Binder design against a bacterial DUF192 protein

The target is a bacterial DUF192 domain-containing protein, and its sequence here may cover just one domain. The site combines a short helical stretch with loops rich in aromatic residues, methionine and arginine.

Target sequence: MIGTPRLYHTTSGACLAERLEIANTAWTRLCGLMFRRALAQGHALWIRPCNGVHTFWMRFAIDVVYLDREMRIVKLIENLRPFRLTMPQRAARSVIELPAHTIVQTGIQLGDQLRAVREGA

Starting design, a 67-residue minibinder: DEERRRRLRRKILILLAMVLGIYLLMKAIAIEEGNEEALEWVKRKFVEEFPEGLKQIVEAAEEDEEQ

Predicted starting complex, target first:
């Protein structure tokens, strides 16, 4: 059985998310986490391509990580509240949405490298 | 005061316009893809969620004015 990818912080080796959902269609990229009741600890959403996000119709705050083409962190937003829109980030090629407070808890920083790894491949 | 109320109303209207824009864009995507299930889902979901969404829009606008 093929599992969902895991998200790793290459610098520390830490697992940032056990279940990395991917949004890569026009529908899933726009929909994101809309109307969901929560984003569980250990879950994340990777939106690609993407250089800006909205939180309209979200029910909870999230942490947002903007990534360049090599998955290096180019911007971090902590605790983005519902019903907000962010400015586009020219350097970003994708975005990962994480449960609120993940950035503080894990200590990830600008310039750090992330990797998405599918176990059992 | 009166000026604060005007700014608050403007922010609420902008947020409502964004909600409408997202609704229309999701409908357009569903129509272009021929996905009638998605189209009916978005229509139902926006009606179901609107009362709570309106409260959240007002709260978001009020938070911005307090910052």
């Amino acid at each position: 059985m093929i599992g969902t990818p895991r998200l790793y912080h290459t610098t520390s080796g830490a697992c940032l998310a056990e279940r990395l959902e991917i949004a890569n269609t026009a529908w899933t990229r726009l929909c994101g986490l809309m109307f969901r009741r929560a984003l569980a600890q250990g879950h994340a959403l990777w939106i690609r391509p993407c250089n800006g996000v909205h939180t309209f119709w979200m029910r909870f705050a999230i942490d947002v990580v903007y990534l360049d083409r090599e998955m290096r962190i180019v911007k971090l937003i902590e605790n983005l509240r519902p019903f907000r829109l962010t400015m586009p980030q020219r350097a970003a090629r994708s975005v990962i949405e994480l449960p609120a407070h993940t950035i503080v808890q894990t200590g990830i920083q600008l310039g750090d490298q992330l990797r998405a790894v599918r176990e059992g491949a | 005061d009166e000026e604060r109320r005007r700014r608050l109303r403007r922010k609420i209207l902008i947020l409502l316009a964004m909600v409408l824009g997202i609704y229309l864009l999701m409908k357009a995507i569903a129509i272009e893809e021929g996905n009638e299930e998605a189209l009916e889902w978005v229509k139902r979901k926006f009606v179901e969620e609107f009362p709570e969404g309106l409260k959240q829009i007002v709260e978001a606008a009020e938070e911005d004015e307090e910052q």

All structures and binding effects described here are predicted, and none has been measured.

1. Q: How does the starting design respond to Lys45Val, Glu49Gln and Asp64Glu in its second helix?

A: Predicted binding is much weaker, and the binder cannot be placed reliably. Originally, Lys45 rests on target Phe35, while Glu49 and Asp64 form salt bridges with target Arg59 and Arg84. Disturbing these may matter, but no single replacement can be blamed.

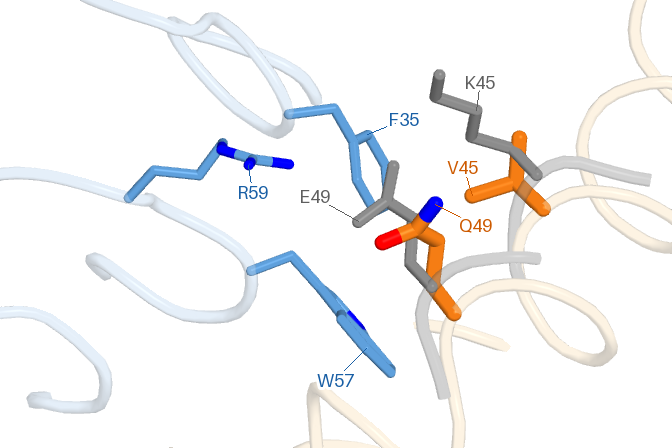
Glu49Gln and Lys45Val are shown with target Phe35, Trp57 and Arg59, with old side chains gray, new ones orange and target residues blue. Dashes in these pictures mark polar contacts in a single prediction; the description keeps to bonds found in a majority of the models.

2. Q: What does Val42Ala, in helix 2, do to the starting design?

A: Computed binding goes up, making this candidate the running best. Valine lies against target Trp27, whereas alanine only grazes it. Binder Met26 also loses target Cys31, and binder Phe46 loses target Met34 and Phe35. Lost contacts do not explain a gain, though alanine may give the tryptophan more room.

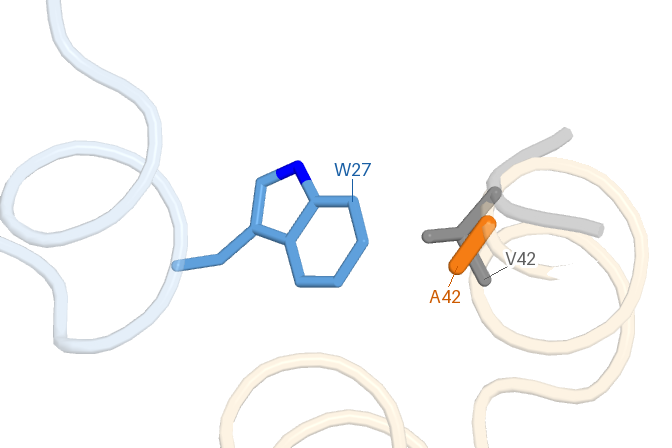
Val42Ala is shown beside target Trp27.

3. Q: What happens when Glu49Asp shortens an acidic side chain in helix 2?

A: Predicted affinity is lower than for the running best. Both acids touch target Phe35 and Trp57 and pair with Arg59, so the contacts leave the drop unexplained.

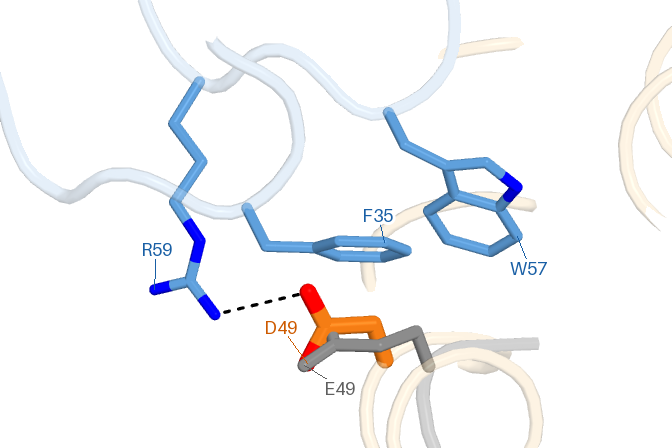
Glu49Asp is shown with target Phe35, Trp57 and Arg59.

4. Q: How does Met18Leu, in helix 1, fare?

A: Computed binding is about the same, and methionine stays. Leucine keeps the contact with target Phe56 but loses Leu85, suggesting that the latter adds little here.

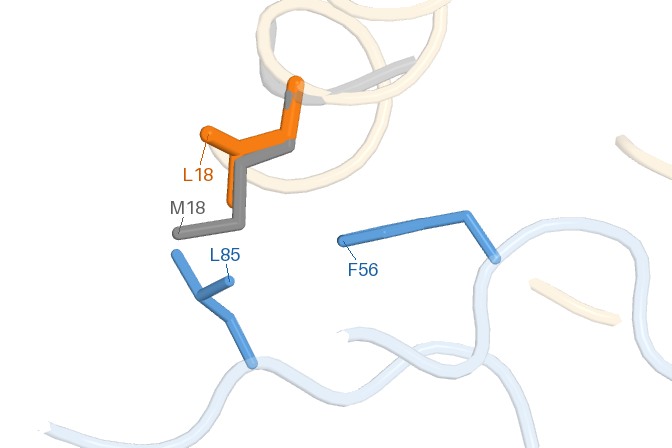
Met18Leu appears beside target Phe56 and Leu85.

5. Q: What follows when Ala38Ser adds a hydroxyl to helix 2?

A: Predicted affinity is essentially unchanged, so alanine remains. Either residue sits against target Trp27, probably because both are small enough to fit.

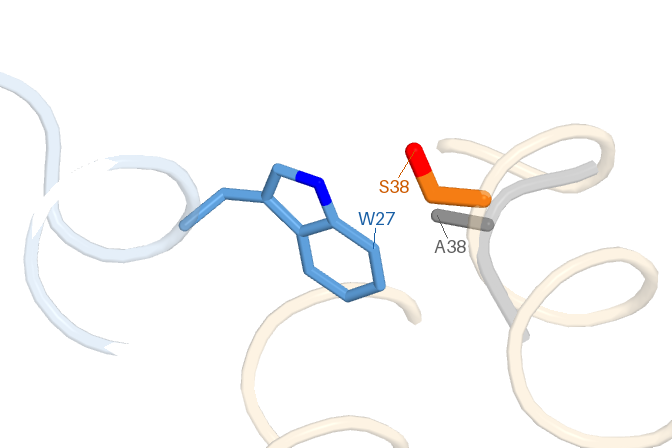
Ala38Ser is drawn with target Trp27.

6. Q: What comes of combining Leu25Tyr in helix 1 with Ala38Thr and Glu63Val in helix 2?

A: The calculation strongly disfavors this candidate and finds no dependable bound arrangement. Leu25 lies by target Leu30 in the starting design, Ala38 meets target Trp27, and Glu63 pairs with target Arg81 and Arg84. Added bulk, lost charge pairing or both could be responsible.

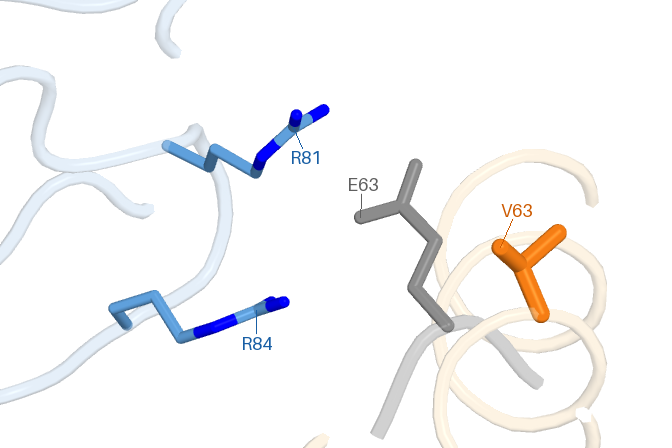
Glu63Val is overlaid on the earlier design's pose, beside target Arg81 and Arg84.

7. Q: What is the effect of Ile22Tyr in helix 1?

A: Computed binding goes down sharply, and the binder's placement becomes uncertain. Isoleucine nestles among target Met34, His54 and Phe56, in a space that may be too tight for a long ring with a polar tip.

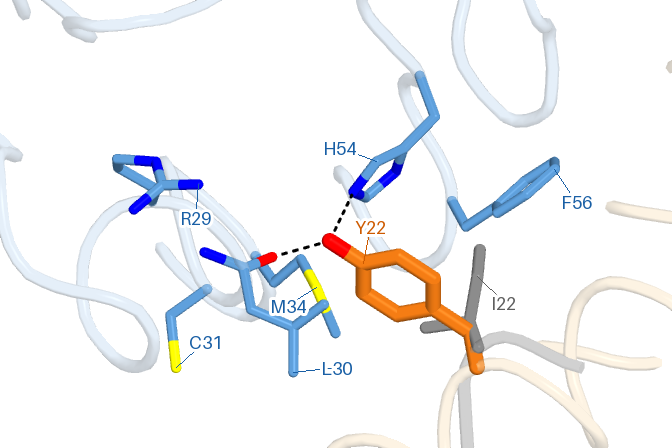
Ile22Tyr is shown among target residues including Leu30, Met34, His54 and Phe56.

8. Q: How does Ala38Phe, in helix 2, compare with the running best?

A: Predicted binding is much weaker, although phenylalanine still contacts target Trp27. Since alanine and serine perform alike, the likely problem is size: aromatic rings can stack well only where there is room.

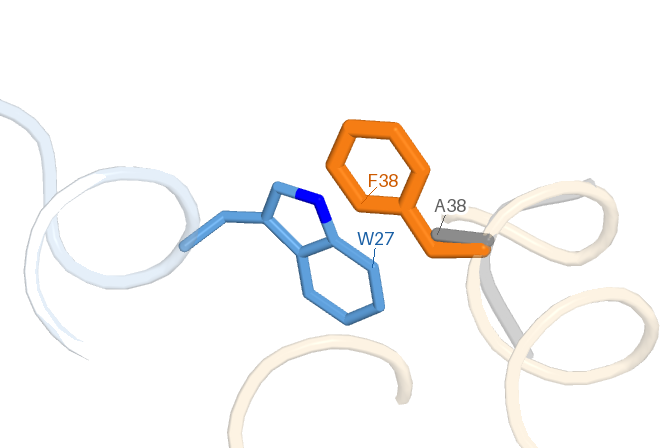
Ala38Phe appears next to target Trp27.

9. Q: What do Met18Tyr in helix 1 and Glu49Tyr and Gly53His in helix 2 do together?

A: Predicted affinity is far lower. Tyr18 keeps target Phe56 and Leu85, while Tyr49 keeps target Phe35 and Trp57 and trades the Arg59 salt bridge for a hydrogen bond. His53 presses on target Trp57 and Phe83, which glycine hardly reaches. Elsewhere, binder Val19 and Ile22 gain interactions with target Trp57, and binder Met26 with target Phe35. These added contacts do not account for the result, though the larger residues may crowd the interface.

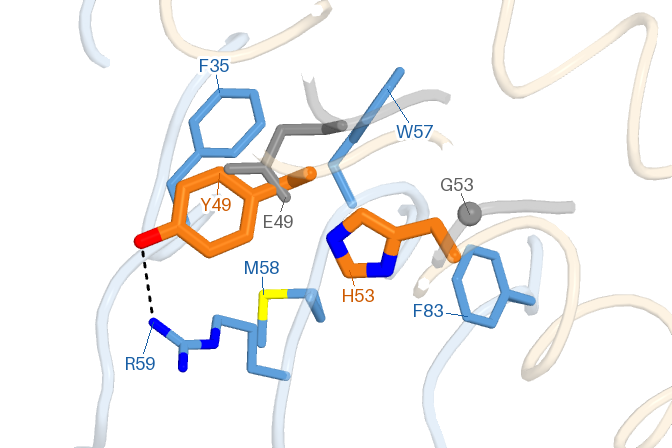
Glu49Tyr and Gly53His are drawn with target Phe35, Trp57, Met58, Arg59 and Phe83.

10. Q: What happens with Ile29Glu in helix 1?

A: Computed binding goes down steeply, with no trustworthy model of the complex. Isoleucine covers target Ala26, Trp27 and Leu30. A carboxylate on that nonpolar patch would probably shed water without gaining a charged partner.

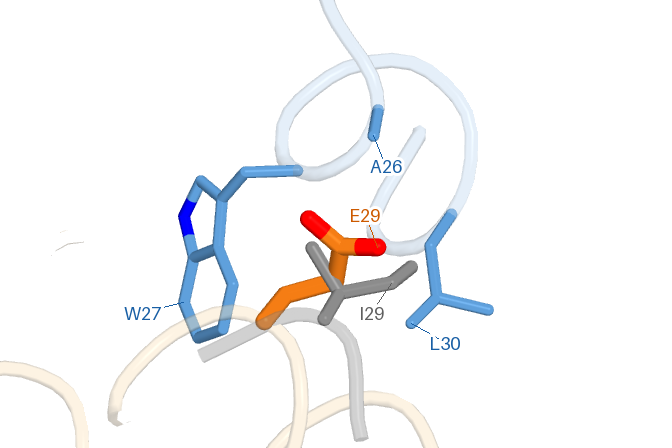
Ile29Glu is shown with target Ala26, Trp27 and Leu30.

11. Q: How does the neighboring replacement Ala30Thr fare?

A: It is heavily disfavored by the calculation. Alanine just brushes target Trp27, whereas threonine makes fuller contact. Its branched side chain may intrude on space the tryptophan needs.

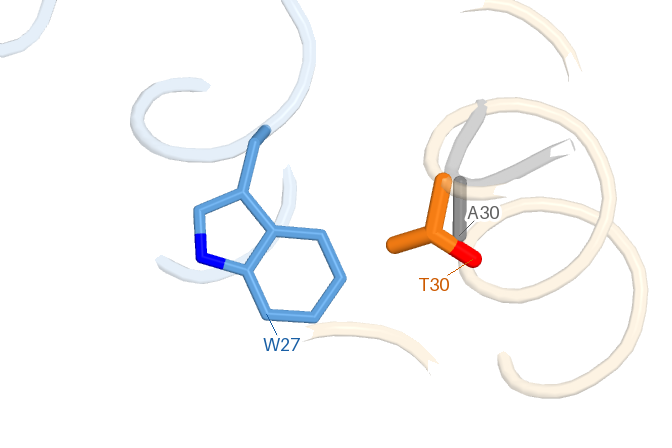
Ala30Thr is drawn beside target Trp27.

12. Q: What does Glu49Asn do in helix 2?

A: Predicted binding is stronger, and the replacement joins Val42Ala in the running best. Asparagine keeps target Phe35 and Trp57 and exchanges the Arg59 salt bridge for a hydrogen bond. Binder Phe46 regains target Met34 and Phe35, and binder Gln56 hydrogen-bonds to the backbone of target Met58. Since the similarly sized aspartate loses ground, the neutral amide seems to matter more than shortening alone.

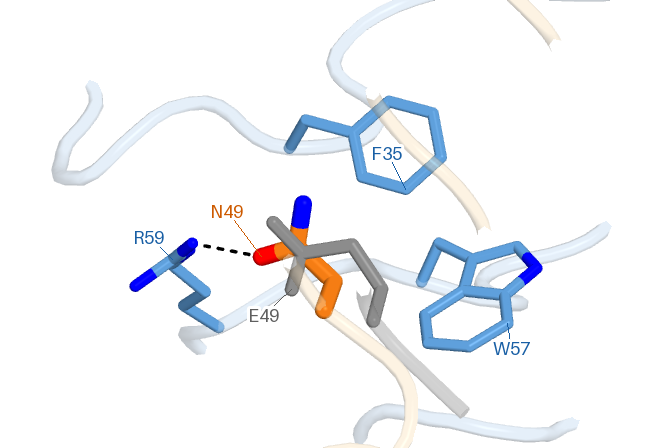
Glu49Asn appears with target Phe35, Trp57 and Arg59.

13. Q: What follows from Asn49Phe at the same position?

A: Computed binding goes down, so asparagine stays. Phenylalanine touches target Phe35, Trp57 and Arg59 but cannot keep the hydrogen bond to the arginine. Binder Phe46 loses target Met34, and binder Gln56 loses its bond to target Met58. A compact polar group appears to suit this spot better.

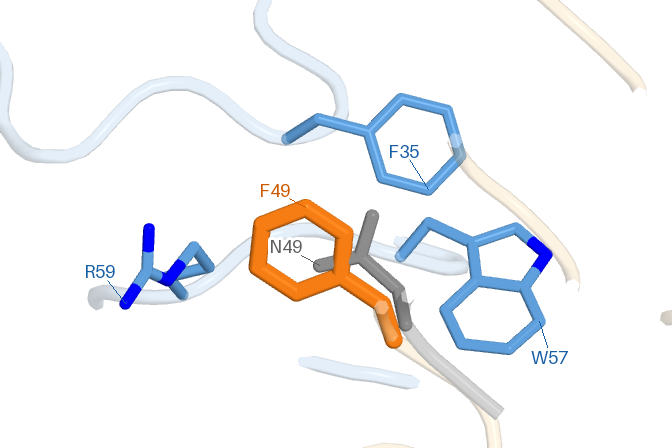
Asn49Phe is drawn with target Phe35, Trp57 and Arg59.

14. Q: How does Phe46His, in helix 2, compare?

A: Predicted affinity is higher, and histidine is carried forward. It gives up phenylalanine's contact with target Met34, retains Phe35 and Trp57, and adds a hydrogen bond to Trp57. A ring that both packs and hydrogen-bonds plausibly explains the gain.

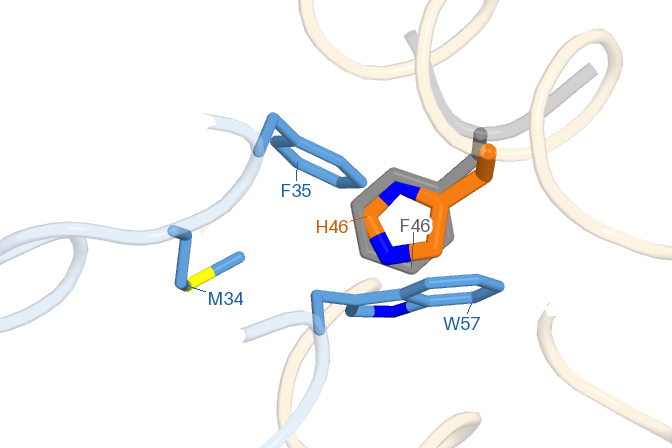
Phe46His is shown with target Met34, Phe35 and Trp57.

15. Q: What does Asp64Glu do alone, near the end of helix 2?

A: Computed binding holds about level, and aspartate is retained. Its salt bridge with target Arg84 dwindles to a glancing contact with glutamate, suggesting that this pairing is dispensable.

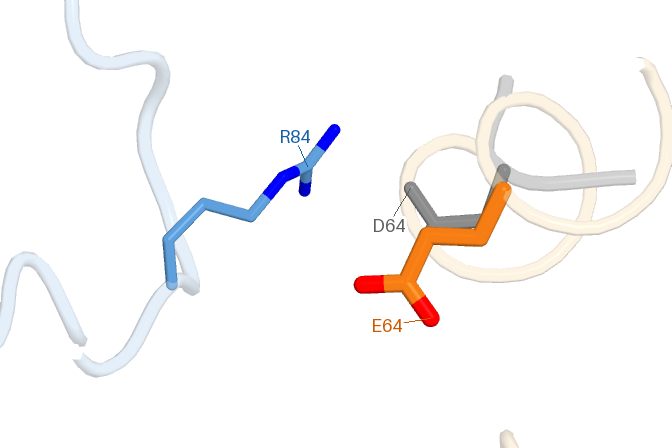
Asp64Glu appears beside target Arg84.

16. Q: What results from Met18Leu and Val19Tyr in helix 1, with Ala42Ile in helix 2?

A: Predicted binding is far weaker. Leu18 keeps target Phe56 and Leu85, Tyr19 keeps target Phe56 and Trp57 but loses Phe83, and Ile42 now leans on target Trp27 and Phe35. Binder Ile22 shifts from target Met34 to Leu30, and binder Met26 and Trp41 reach target Cys31. Binder His46 loses target Phe35 and its hydrogen bond to Trp57. Met18Leu alone is neutral in an earlier candidate, so suspicion falls on bulk at position 19, 42 or both.

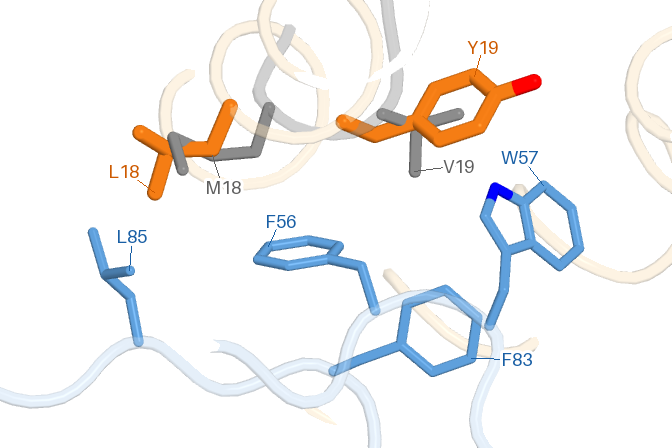
Val19Tyr and Met18Leu are shown with target Phe56, Trp57, Phe83 and Leu85.

17. Q: What results from Leu15Lys and Met18Ile in helix 1, with Gln56Met in helix 2?

A: The calculation favors this candidate, which becomes the running best. Lys15 keeps leucine's contact with target Phe56 and adds a hydrogen bond to the Phe83 backbone, despite lying near the similarly charged Arg84. Ile18 preserves contact with target Phe56 and Leu85. Met56 gives up the backbone bond to target Met58, keeps Phe83 and adds Pro82. The backbone of binder Ala60 also hydrogen-bonds to target Arg84. The replacements' individual contributions cannot be separated.

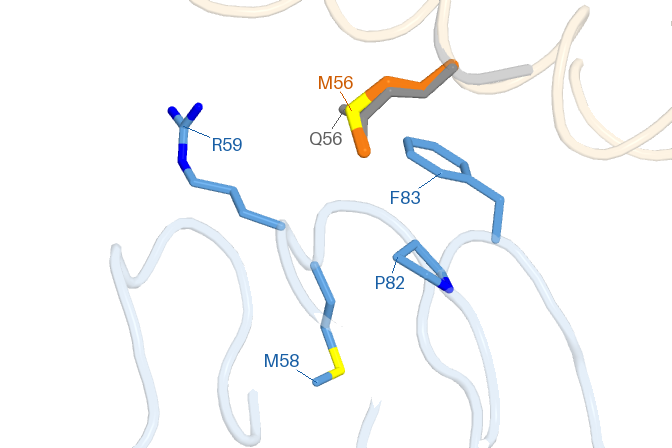
Gln56Met is drawn with target Met58, Arg59, Pro82 and Phe83.

The best design overall carries Leu15Lys, Met18Ile, Val42Ala, Phe46His, Glu49Asn and Gln56Met. Its predicted binding is much stronger than the starting design's, and its interface is modelled with confidence.

Final sequence: DEERRRRLRRKILIKLAIVLGIYLLMKAIAIEEGNEEALEWAKRKHVENFPEGLKMIVEAAEEDEEQ

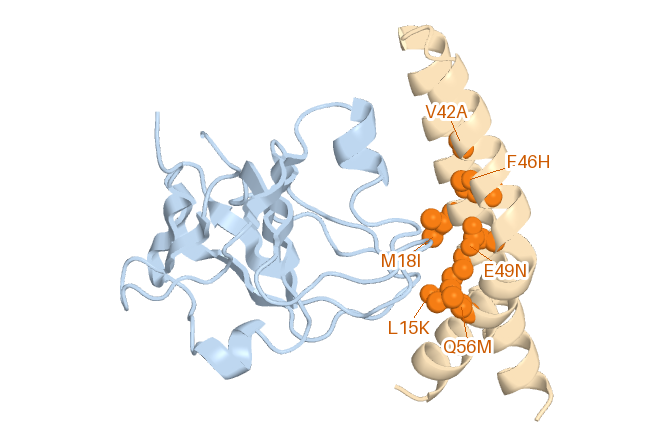
The whole final complex is shown with the target pale blue, the binder pale orange and side chains that differ from the start as orange spheres.

Against this target, the predictions favor a nonpolar face on binder helix 1. Ile18, Val19 and Ile22 gather around target Phe56, while binder Met26 and Ile29 cover target Trp27 and its neighbors. Small residues are preferred at binder positions 30, 38 and 42, beside that tryptophan.

On helix 2, binder Trp41 and Lys45 contact target Phe35. The calculation favors a hydrogen-bonding ring at position 46, facing target Trp57, and a short neutral amide at 49, facing target Arg59. Binder Met56 and Ile57 cover target Phe83, though Met56 is supported only as a set with Lys15 and Ile18. Binder Glu52, Glu63 and Asp64 pair with the target's arginines, but the Asp64 pairing appears optional.

The predictions argue against tyrosine at binder position 22, negative charge at 29, threonine at 30, a large ring at 38, and aspartate or phenylalanine at 49. At this site they tend to favor fit and well-placed hydrogen bonds over added bulk.